Biochemist: The target is an acyl-CoA thioesterase from Alcaligenaceae: MNQSDQIKAILGAEFSCEVDVRWGDLDALNHVNNTVFFRYFEEARVQLFGQMGVIMPAERGGVLVHASCDFMRPILYPATVVVTLVLEHIGKTSLGLGVKISTLAEPDVIFAKGKNVMVSTDRQGQPLPWTAQDLQNISQCFSLAAQ

The starting binder is a 93-residue minibinder: SFGNMSPEQWAALDAGYPEITSEELDKLIAQFQAKRAALEARGLGPDSPEMRQLVRSDELGIILMDIAAEKNETSEEDLAKLRRLRELVEAAR

The predicted pose of the binder on its target:
């Protein structure tokens, strides 16, 4: 496999978590409120960084600097959403994630998709470049999800 | 806070790629060798899920580091260490 194919193999790696829809997530139309989708994305990022935190020093954090979402299909109650983070980009301090939502009942249907961009920070909130160890920890998180 | 960053500040933070130091590469090589030895001491070889996970994890990490090394002016010494790490991981398959 040449280097270009190897790069494509890591970019596009996925991490997923399941989140139960709560009754309180619904809007007046009995659909999951659009703003709640960002909380589902947040839960996935927390679980991803939780795995990184077990491997990484406790003094590193992450700050969300961009979030977008296209709402493609309403989610009804009851449901369990599957939030998938897709590794799309690594910059000097940044981690670019595609985000998408399906449900356990309809795993092939995309209910929402978007982008989240995180920046690595120290405890004072200053940008902190990724290290080789950080890259290894990130890859471990995505390789665990691939099992 | 980062939520108040201008487009120019954001672009500057996202410019470039992580730099990989020689000391970090030495540490990663030692970590892989230690993890492999621990699995082998438990009788877990290349066909075990644990060894396959270790290999997969480091392969993905090496790809990320190769991207970073290509985009930076990485010394031949560091490229050789990255190549050595790649060889160790391949040998564990």
């Amino acid at each position: 496999m040449n280097q270009s194919d190897q790069i494509k193999a890591i970019l596009g790696a996925e991490f997923s978590c399941e989140v139960d829809v709560r009754w309180g997530d619904l809007d007046a139309l009995n659909h999951v409120n659009n703003t709640v989708f960002f909380r589902y994305f947040e839960e996935a990022r927390v679980q991803l960084f939780g795995q990184m935190g077990v491997i990484m020093p406790a003094e590193r954090g992450g700050v969300l600097v961009h979030a977008s979402c296209d709402f493609m299909r309403p989610i009804l109650y009851p449901a369990t959403v599957v939030v998938t983070l897709v590794l799309e980009h690594i910059g000097k301090t940044s981690l670019g994630l595609g985000v998408k939502i399906s449900t356990l009942a309809e795993p092939d249907v995309i209910f929402a998709k978007g982008k989240n961009v995180m920046v690595s920070t120290d405890r004072q909130g200053q940008p902190l470049p990724w290290t080789a160890q950080d890259l290894q920890n990130i890859s471990q998180c995505f390789s665990l999800a691939a099992q | 806070s980062f939520g108040n960053m201008s487009p120019e500040q954001w672009a500057a933070l996202d410019a470039g790629y992580p730099e990989i130091t020689s000391e970090e590469l030495d540490k990663l090589i030692a970590q892989f060798q230690a993890k492999r030895a621990a699995l082998e001491a438990r009788g877990l070889g290349p066909d075990s899920p644990e060894m396959r996970q270790l290999v997969r994890s480091d392969e993905l990490g090496i790809i990320l580091m190769d991207i970073a090394a290509e985009k930076n002016e990485t010394s031949e010494e560091d490229l050789a260490k990255l190549r050595r790490l790649r060889e160790l991981v391949e040998a564990a398959r």

Where do they meet?

Structural biologist: The binder's first helix and flanking loops lie along target strands and the Gly91 to Thr93 loop. Its second and third helices cover the target helix carrying Ala132, Leu135 and Ser139, with the third also reaching target Ile7 and Ile10. All structures and binding effects here are computed, not measured, and may be mistaken.

Biochemist: With the starting binder as parent, what about tyrosine in place of Leu60 and phenylalanine in place of Leu64?

Structural biologist: That is expected to hurt badly. Both third-helix leucines touch target Ile10, with Leu60 also meeting Ser139 and Leu64 reaching Ile90 and Leu135. The variant has no reliable pose, perhaps because the rings are too bulky there.

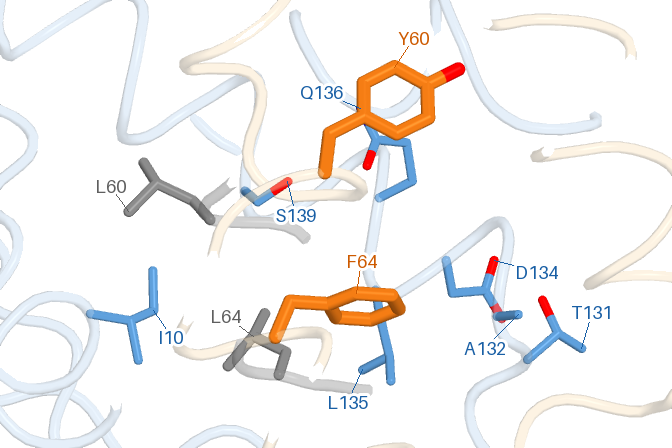
Tyr60 and Phe64 overlaid on the parent's pose near target Ile10 and Leu135, with old side chains gray, new ones orange and target residues blue. Only one of the repeated predictions is pictured each time, with dashes for its possible hydrogen bonds; only those that persist from model to model count as bonds in the text.

Biochemist: Phenylalanine in place of Gln31, and valine in place of Leu60?

Structural biologist: The pair is expected to hurt severely, leaving placement uncertain. Second-helix Gln31 hydrogen-bonds to target Gln133, which phenylalanine cannot do. Valine is shorter than leucine and less suited to helices, so either replacement could be responsible.

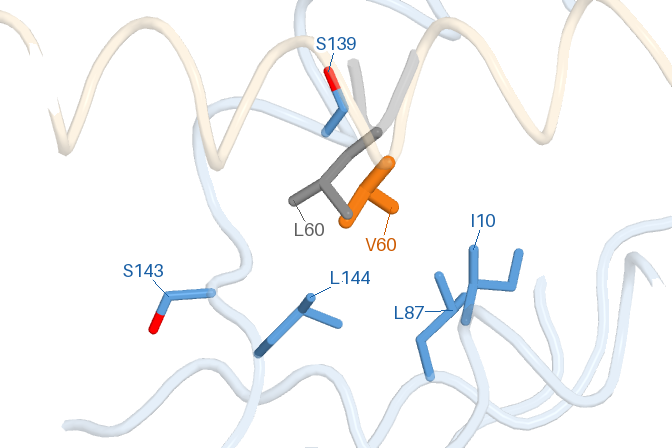
Valine in place of Leu60, near target Ile10, Ser139 and Ser143.

Biochemist: What of methionine in place of Glu24, with serine in place of Leu64?

Structural biologist: Again, they are expected to hurt greatly, and no convincing pose emerges. Methionine cannot reproduce the hydrogen bond from second-helix Glu24 to target Ala132's backbone, while small, polar serine probably leaves target Ile90 and Leu135 poorly covered.

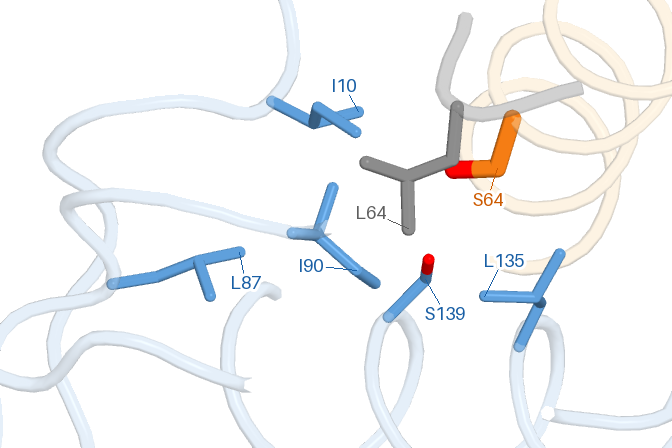
Serine in place of Leu64, near target Ile10, Ile90 and Leu135.

Biochemist: And valine in place of Glu24, with leucine in place of Ile67?

Structural biologist: Expect this to hurt a lot. Valine also lacks a group for that hydrogen bond, and leucine reshapes the third-helix side chain touching target Ile7. Without a dependable pose, I cannot trace either effect.

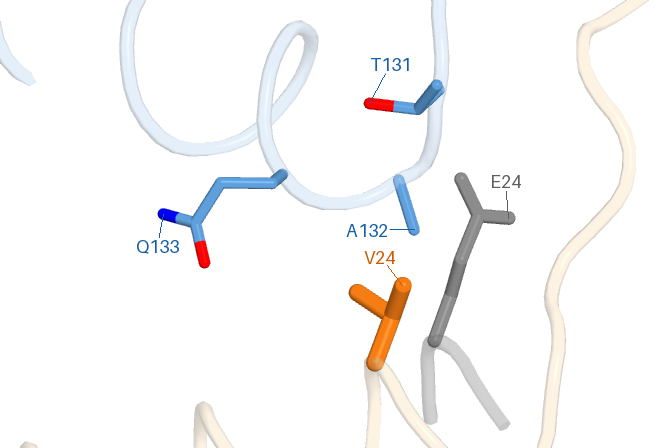
Valine in place of Glu24, beside target Thr131, Ala132 and Gln133.

Biochemist: How about serine in place of Lys35 and asparagine in place of Asp58?

Structural biologist: These are expected to help, and the variant becomes the parent. Second-helix Lys35 only grazes target Gln140, and serine makes no lasting contact. In the third helix, Asn58 and Ser57 give up the hydrogen bonds to target Gln136, Met65 leaves target Leu135, and Leu60 gains target Ala13. These contacts, mostly losses, do not explain the gain.

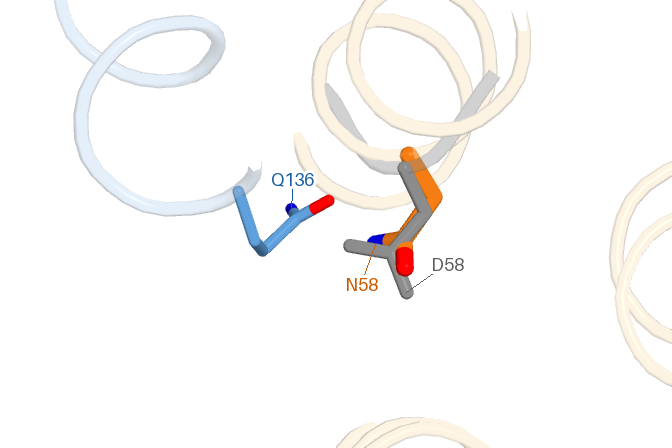
Asparagine in place of Asp58, beside target Gln136.

Biochemist: Phenylalanine in place of Tyr17, plus arginine in place of Leu28?

Structural biologist: That combination is expected to hurt heavily, with no trustworthy pose. Loop residue Tyr17, which touches target Gln6, loses just its hydroxyl. Second-helix Leu28 rests against target Ala132 and Gln136, where a long, charged arginine may fit poorly, though neither replacement is isolated.

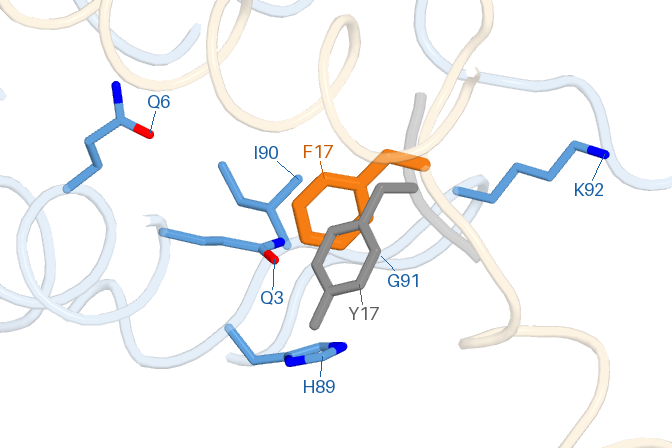
Phenylalanine in place of Tyr17, near target Gln6 and His89.

Biochemist: Isoleucine in place of Glu24, and glutamate in place of Leu60?

Structural biologist: They are expected to hurt sharply, and placement is again unresolved. Isoleucine cannot hydrogen-bond to target Ala132. Glutamate brings charge where leucine meets target Ala13, Ser139 and Phe142, and shielding that charge from water is probably costly.

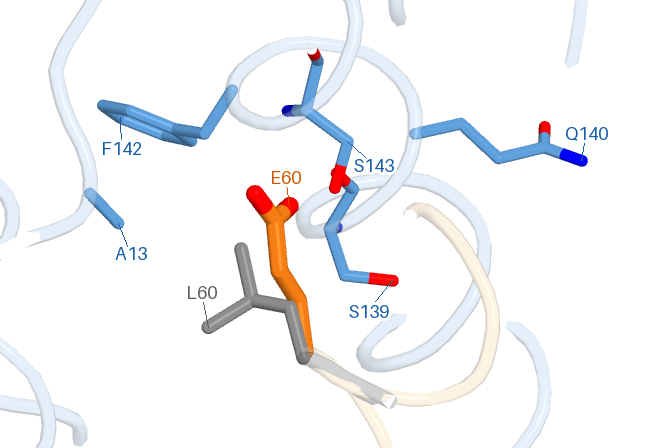
Glutamate in place of Leu60, overlaid on the parent's pose near target Ala13, Ser139 and Phe142.

Biochemist: What happens with tyrosine in place of Ser57 and leucine in place of Ile67?

Structural biologist: The variant is expected to hurt binding. Tyr57 lies against target Gln136 and Gln140, but the position's backbone hydrogen bond to Ser139 disappears. Leu67 touches target Ile7 instead of Gln6, and Asn58 bonds to Gln136. The ring may nudge the third helix, and the added contacts apparently fail to compensate.

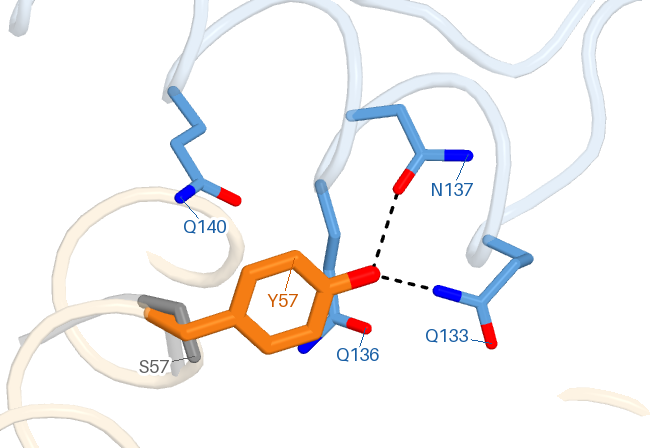
Tyrosine in place of Ser57 near target Gln136 and Gln140, with the parent overlaid on the variant's pose.

Biochemist: Serine in place of Gln53, with leucine in place of Lys71?

Structural biologist: Those are expected to hurt considerably. In the third helix, Gln53 only brushes target Gln140 and Ser143, and Lys71 the target's N-terminal end; neither replacement keeps a steady contact. Leu60 also loses target Ala13, and Leu64 loses target Leu87, so these peripheral residues may help seat the helix.

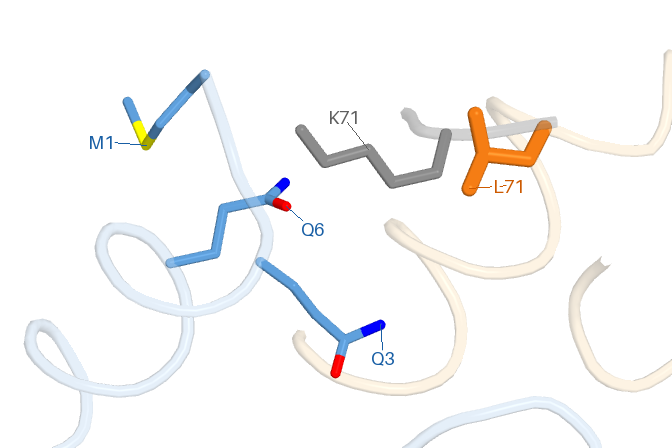
Leucine in place of Lys71, near target Met1, Gln3 and Gln6.

Biochemist: And tyrosine in place of Phe2, with glycine in place of Ala15?

Structural biologist: This pair is expected to help, giving the next parent. The N-terminal ring moves from target Val63 and Val65 to Val65, His66 and Val117. Loop residue Gly15 skims target Lys92, where alanine has no steady contact. Binder Trp10 gains target His89 and Val117, and Asp14 gains Lys92, although Ser57 loses its backbone bond to Ser139. The ring's new position or glycine's flexibility might settle this region.

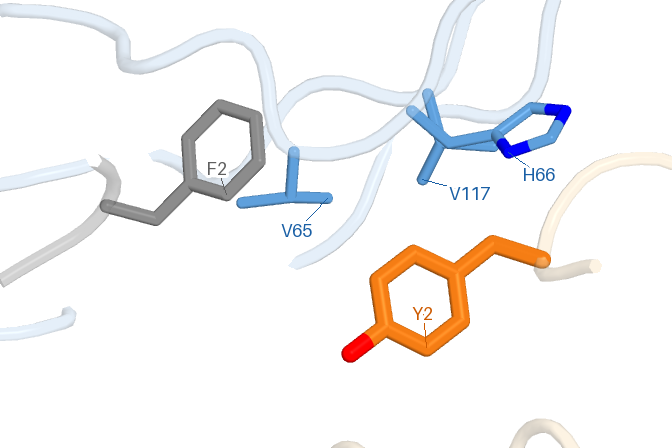
Tyrosine in place of Phe2 near target Val65, His66 and Val117, with the parent overlaid on the variant's pose.

Biochemist: Arginine in place of Leu60, and glutamine in place of Glu70?

Structural biologist: Together they are expected to hurt markedly. Third-helix Gln70 keeps the hydrogen bond to target Gln3. Arg60 trades target Ala13 and Ser139 for Ile10 and a bond to Phe142's backbone, while Leu64 loses target Leu87 and Tyr17 loses His89. I infer that the longer side chain disturbs the surrounding fit.

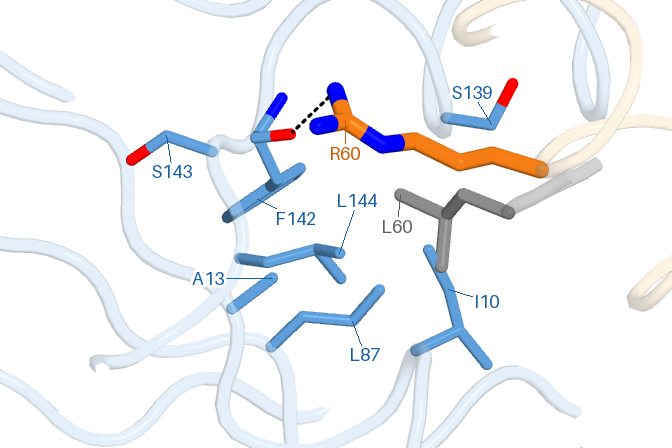
Arginine in place of Leu60, near target Ile10, Ala13 and Phe142.

Biochemist: What about glutamate in place of Tyr2 and phenylalanine in place of Gln31?

Structural biologist: Both together are expected to hurt substantially. Glu2 abandons target Val65, His66 and Val117, a largely nonpolar surface that presumably prefers a ring. Phe31 loses the bond to target Gln133, and a new one between Asn58 and target Gln136 seems insufficient compensation.

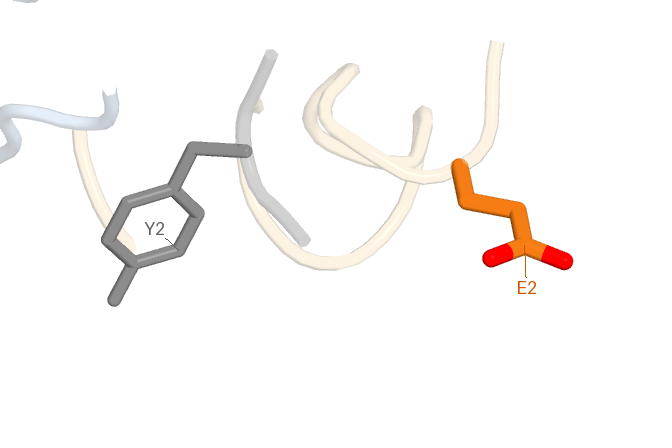
Glutamate in place of Tyr2, with the parent overlaid on the variant's pose and no target residue close enough to draw.

Biochemist: Glutamate in place of Gly15, and arginine in place of Gly16?

Structural biologist: I expect them to hurt badly; no credible pose remains. Both glycines adjoin target Lys92, and Gly16 bonds to it backbone to backbone. Larger residues may crowd this loop or restrict the bend it needs.

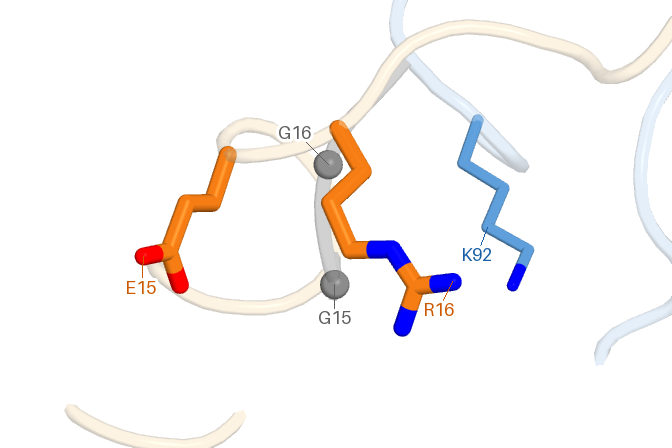
Glutamate and arginine in place of Gly15 and Gly16, beside target Lys92.

Biochemist: Phenylalanine in place of Tyr2, with lysine in place of Glu24?

Structural biologist: This is expected to hurt severely, leaving the pose in doubt. Earlier parents accommodate Phe2 against target Val65, so I suspect lysine, which cannot accept a hydrogen bond from target Ala132's backbone. Still, every replacement of Glu24 comes paired with another.

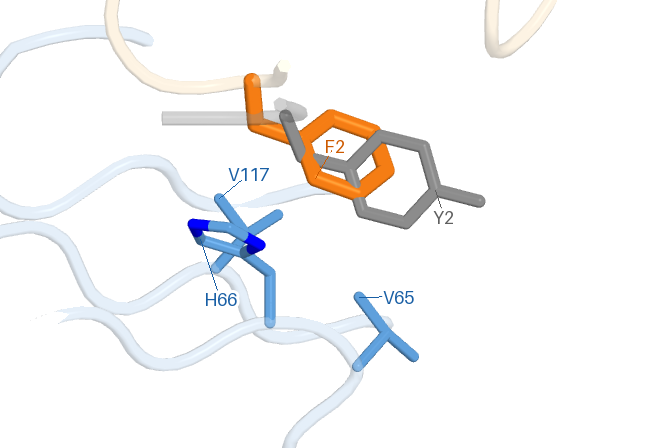
Phenylalanine in place of Tyr2, near target Val65, His66 and Val117.

Biochemist: How do glutamate in place of Ala12 and threonine in place of Asp78 fare?

Structural biologist: They are expected to help, and both carry into the new parent. These positions, in the first and fourth helices, have no steady target contact before or after, so the interface offers no explanation.

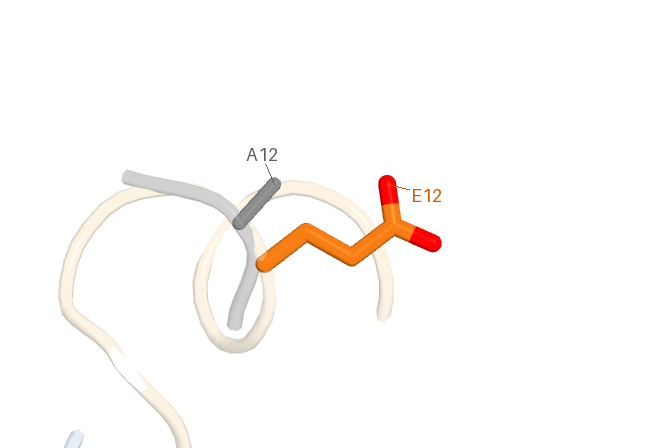
Glutamate in place of Ala12, with no target residue close enough to draw.

Biochemist: Alanine in place of Asp14, and leucine in place of Ile63?

Structural biologist: That is expected to hurt greatly. First-helix Asp14 hydrogen-bonds to target Ser94's side chain and the backbones of Lys92 and Ser94, all of which alanine forfeits. Third-helix Leu63 loses target Ile10, and the binder shifts, plausibly because its polar anchor is gone.

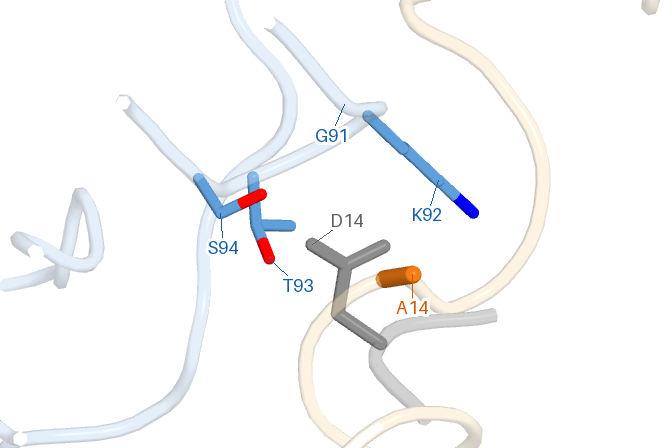
Alanine in place of Asp14, beside target Gly91 through Ser94.

Biochemist: Tryptophan in place of Tyr17, and isoleucine in place of Leu64?

Structural biologist: Binding is expected to stay about the same, and the parent is retained. Trp17 still meets target His89. Ile64 keeps target Ile90 and Leu135 but loses Ile7 and Leu87, while Leu60 gains Phe142. Conserving aromatic and aliphatic character seems sufficient here.

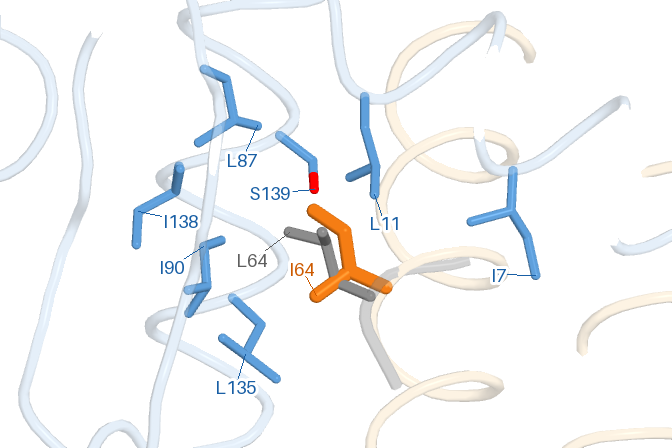
Isoleucine in place of Leu64, near target Leu87, Ile90 and Leu135.

Biochemist: And isoleucine in place of Asp14, with leucine in place of Ile63?

Structural biologist: Expect that to hurt a great deal. Ile14 touches target Ser94 without hydrogen bonds. The binder shifts, with Trp10 losing target Val117 and Pro18 losing Lys92. Leu63 keeps target Ile10 this time, which points toward the missing aspartate, although both Asp14 variants include Leu63.

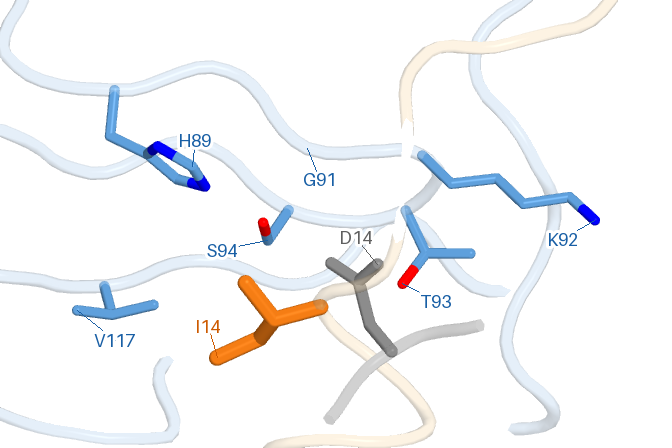
Isoleucine in place of Asp14, near target Lys92 and Ser94.

Biochemist: Which design comes out best?

Structural biologist: The one carrying Tyr2, Glu12, Gly15, Ser35, Asn58 and Thr78. It has a confident modelled interface and is predicted to bind far better than the start: SYGNMSPEQWAELDGGYPEITSEELDKLIAQFQASRAALEARGLGPDSPEMRQLVRSNELGIILMDIAAEKNETSEETLAKLRRLRELVEAAR

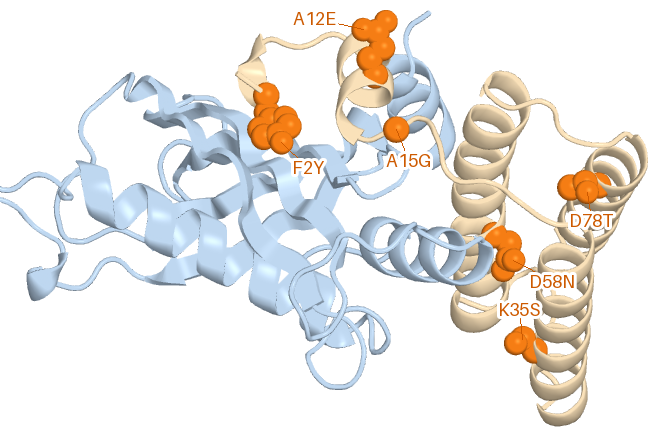
The final complex, with the target pale blue, the binder pale orange and side chains differing from the start as orange spheres.

Biochemist: So what does this target want from a binder?

Structural biologist: The predictions favor precise polar anchors around a hydrophobic center, though paired replacements make individual credit tentative. The anchors are binder Asp14 at target Lys92 and Ser94, Gly16 at the Lys92 backbone, Glu24 at the Ala132 backbone, and Gln31 at Gln133. Medium-sized aliphatic side chains suit the center: leucine at binder position 60 against target Ala13 and Ser139, leucine or isoleucine at 64 against Ile90 and Leu135, and leucine at 28 against Ala132. Aromatic rings suit binder position 2, beside target Val65 and His66, and positions 10 and 17, beside His89.

The predictions argue against charge at binder positions 2, 28 and 60, rings at 57, 60 and 64, shrinking either central leucine, and enlarging the loop glycines. They also favor keeping Gln53 and Lys71 at the rim, and avoiding nonpolar side chains wherever an anchor supplies a hydrogen bond.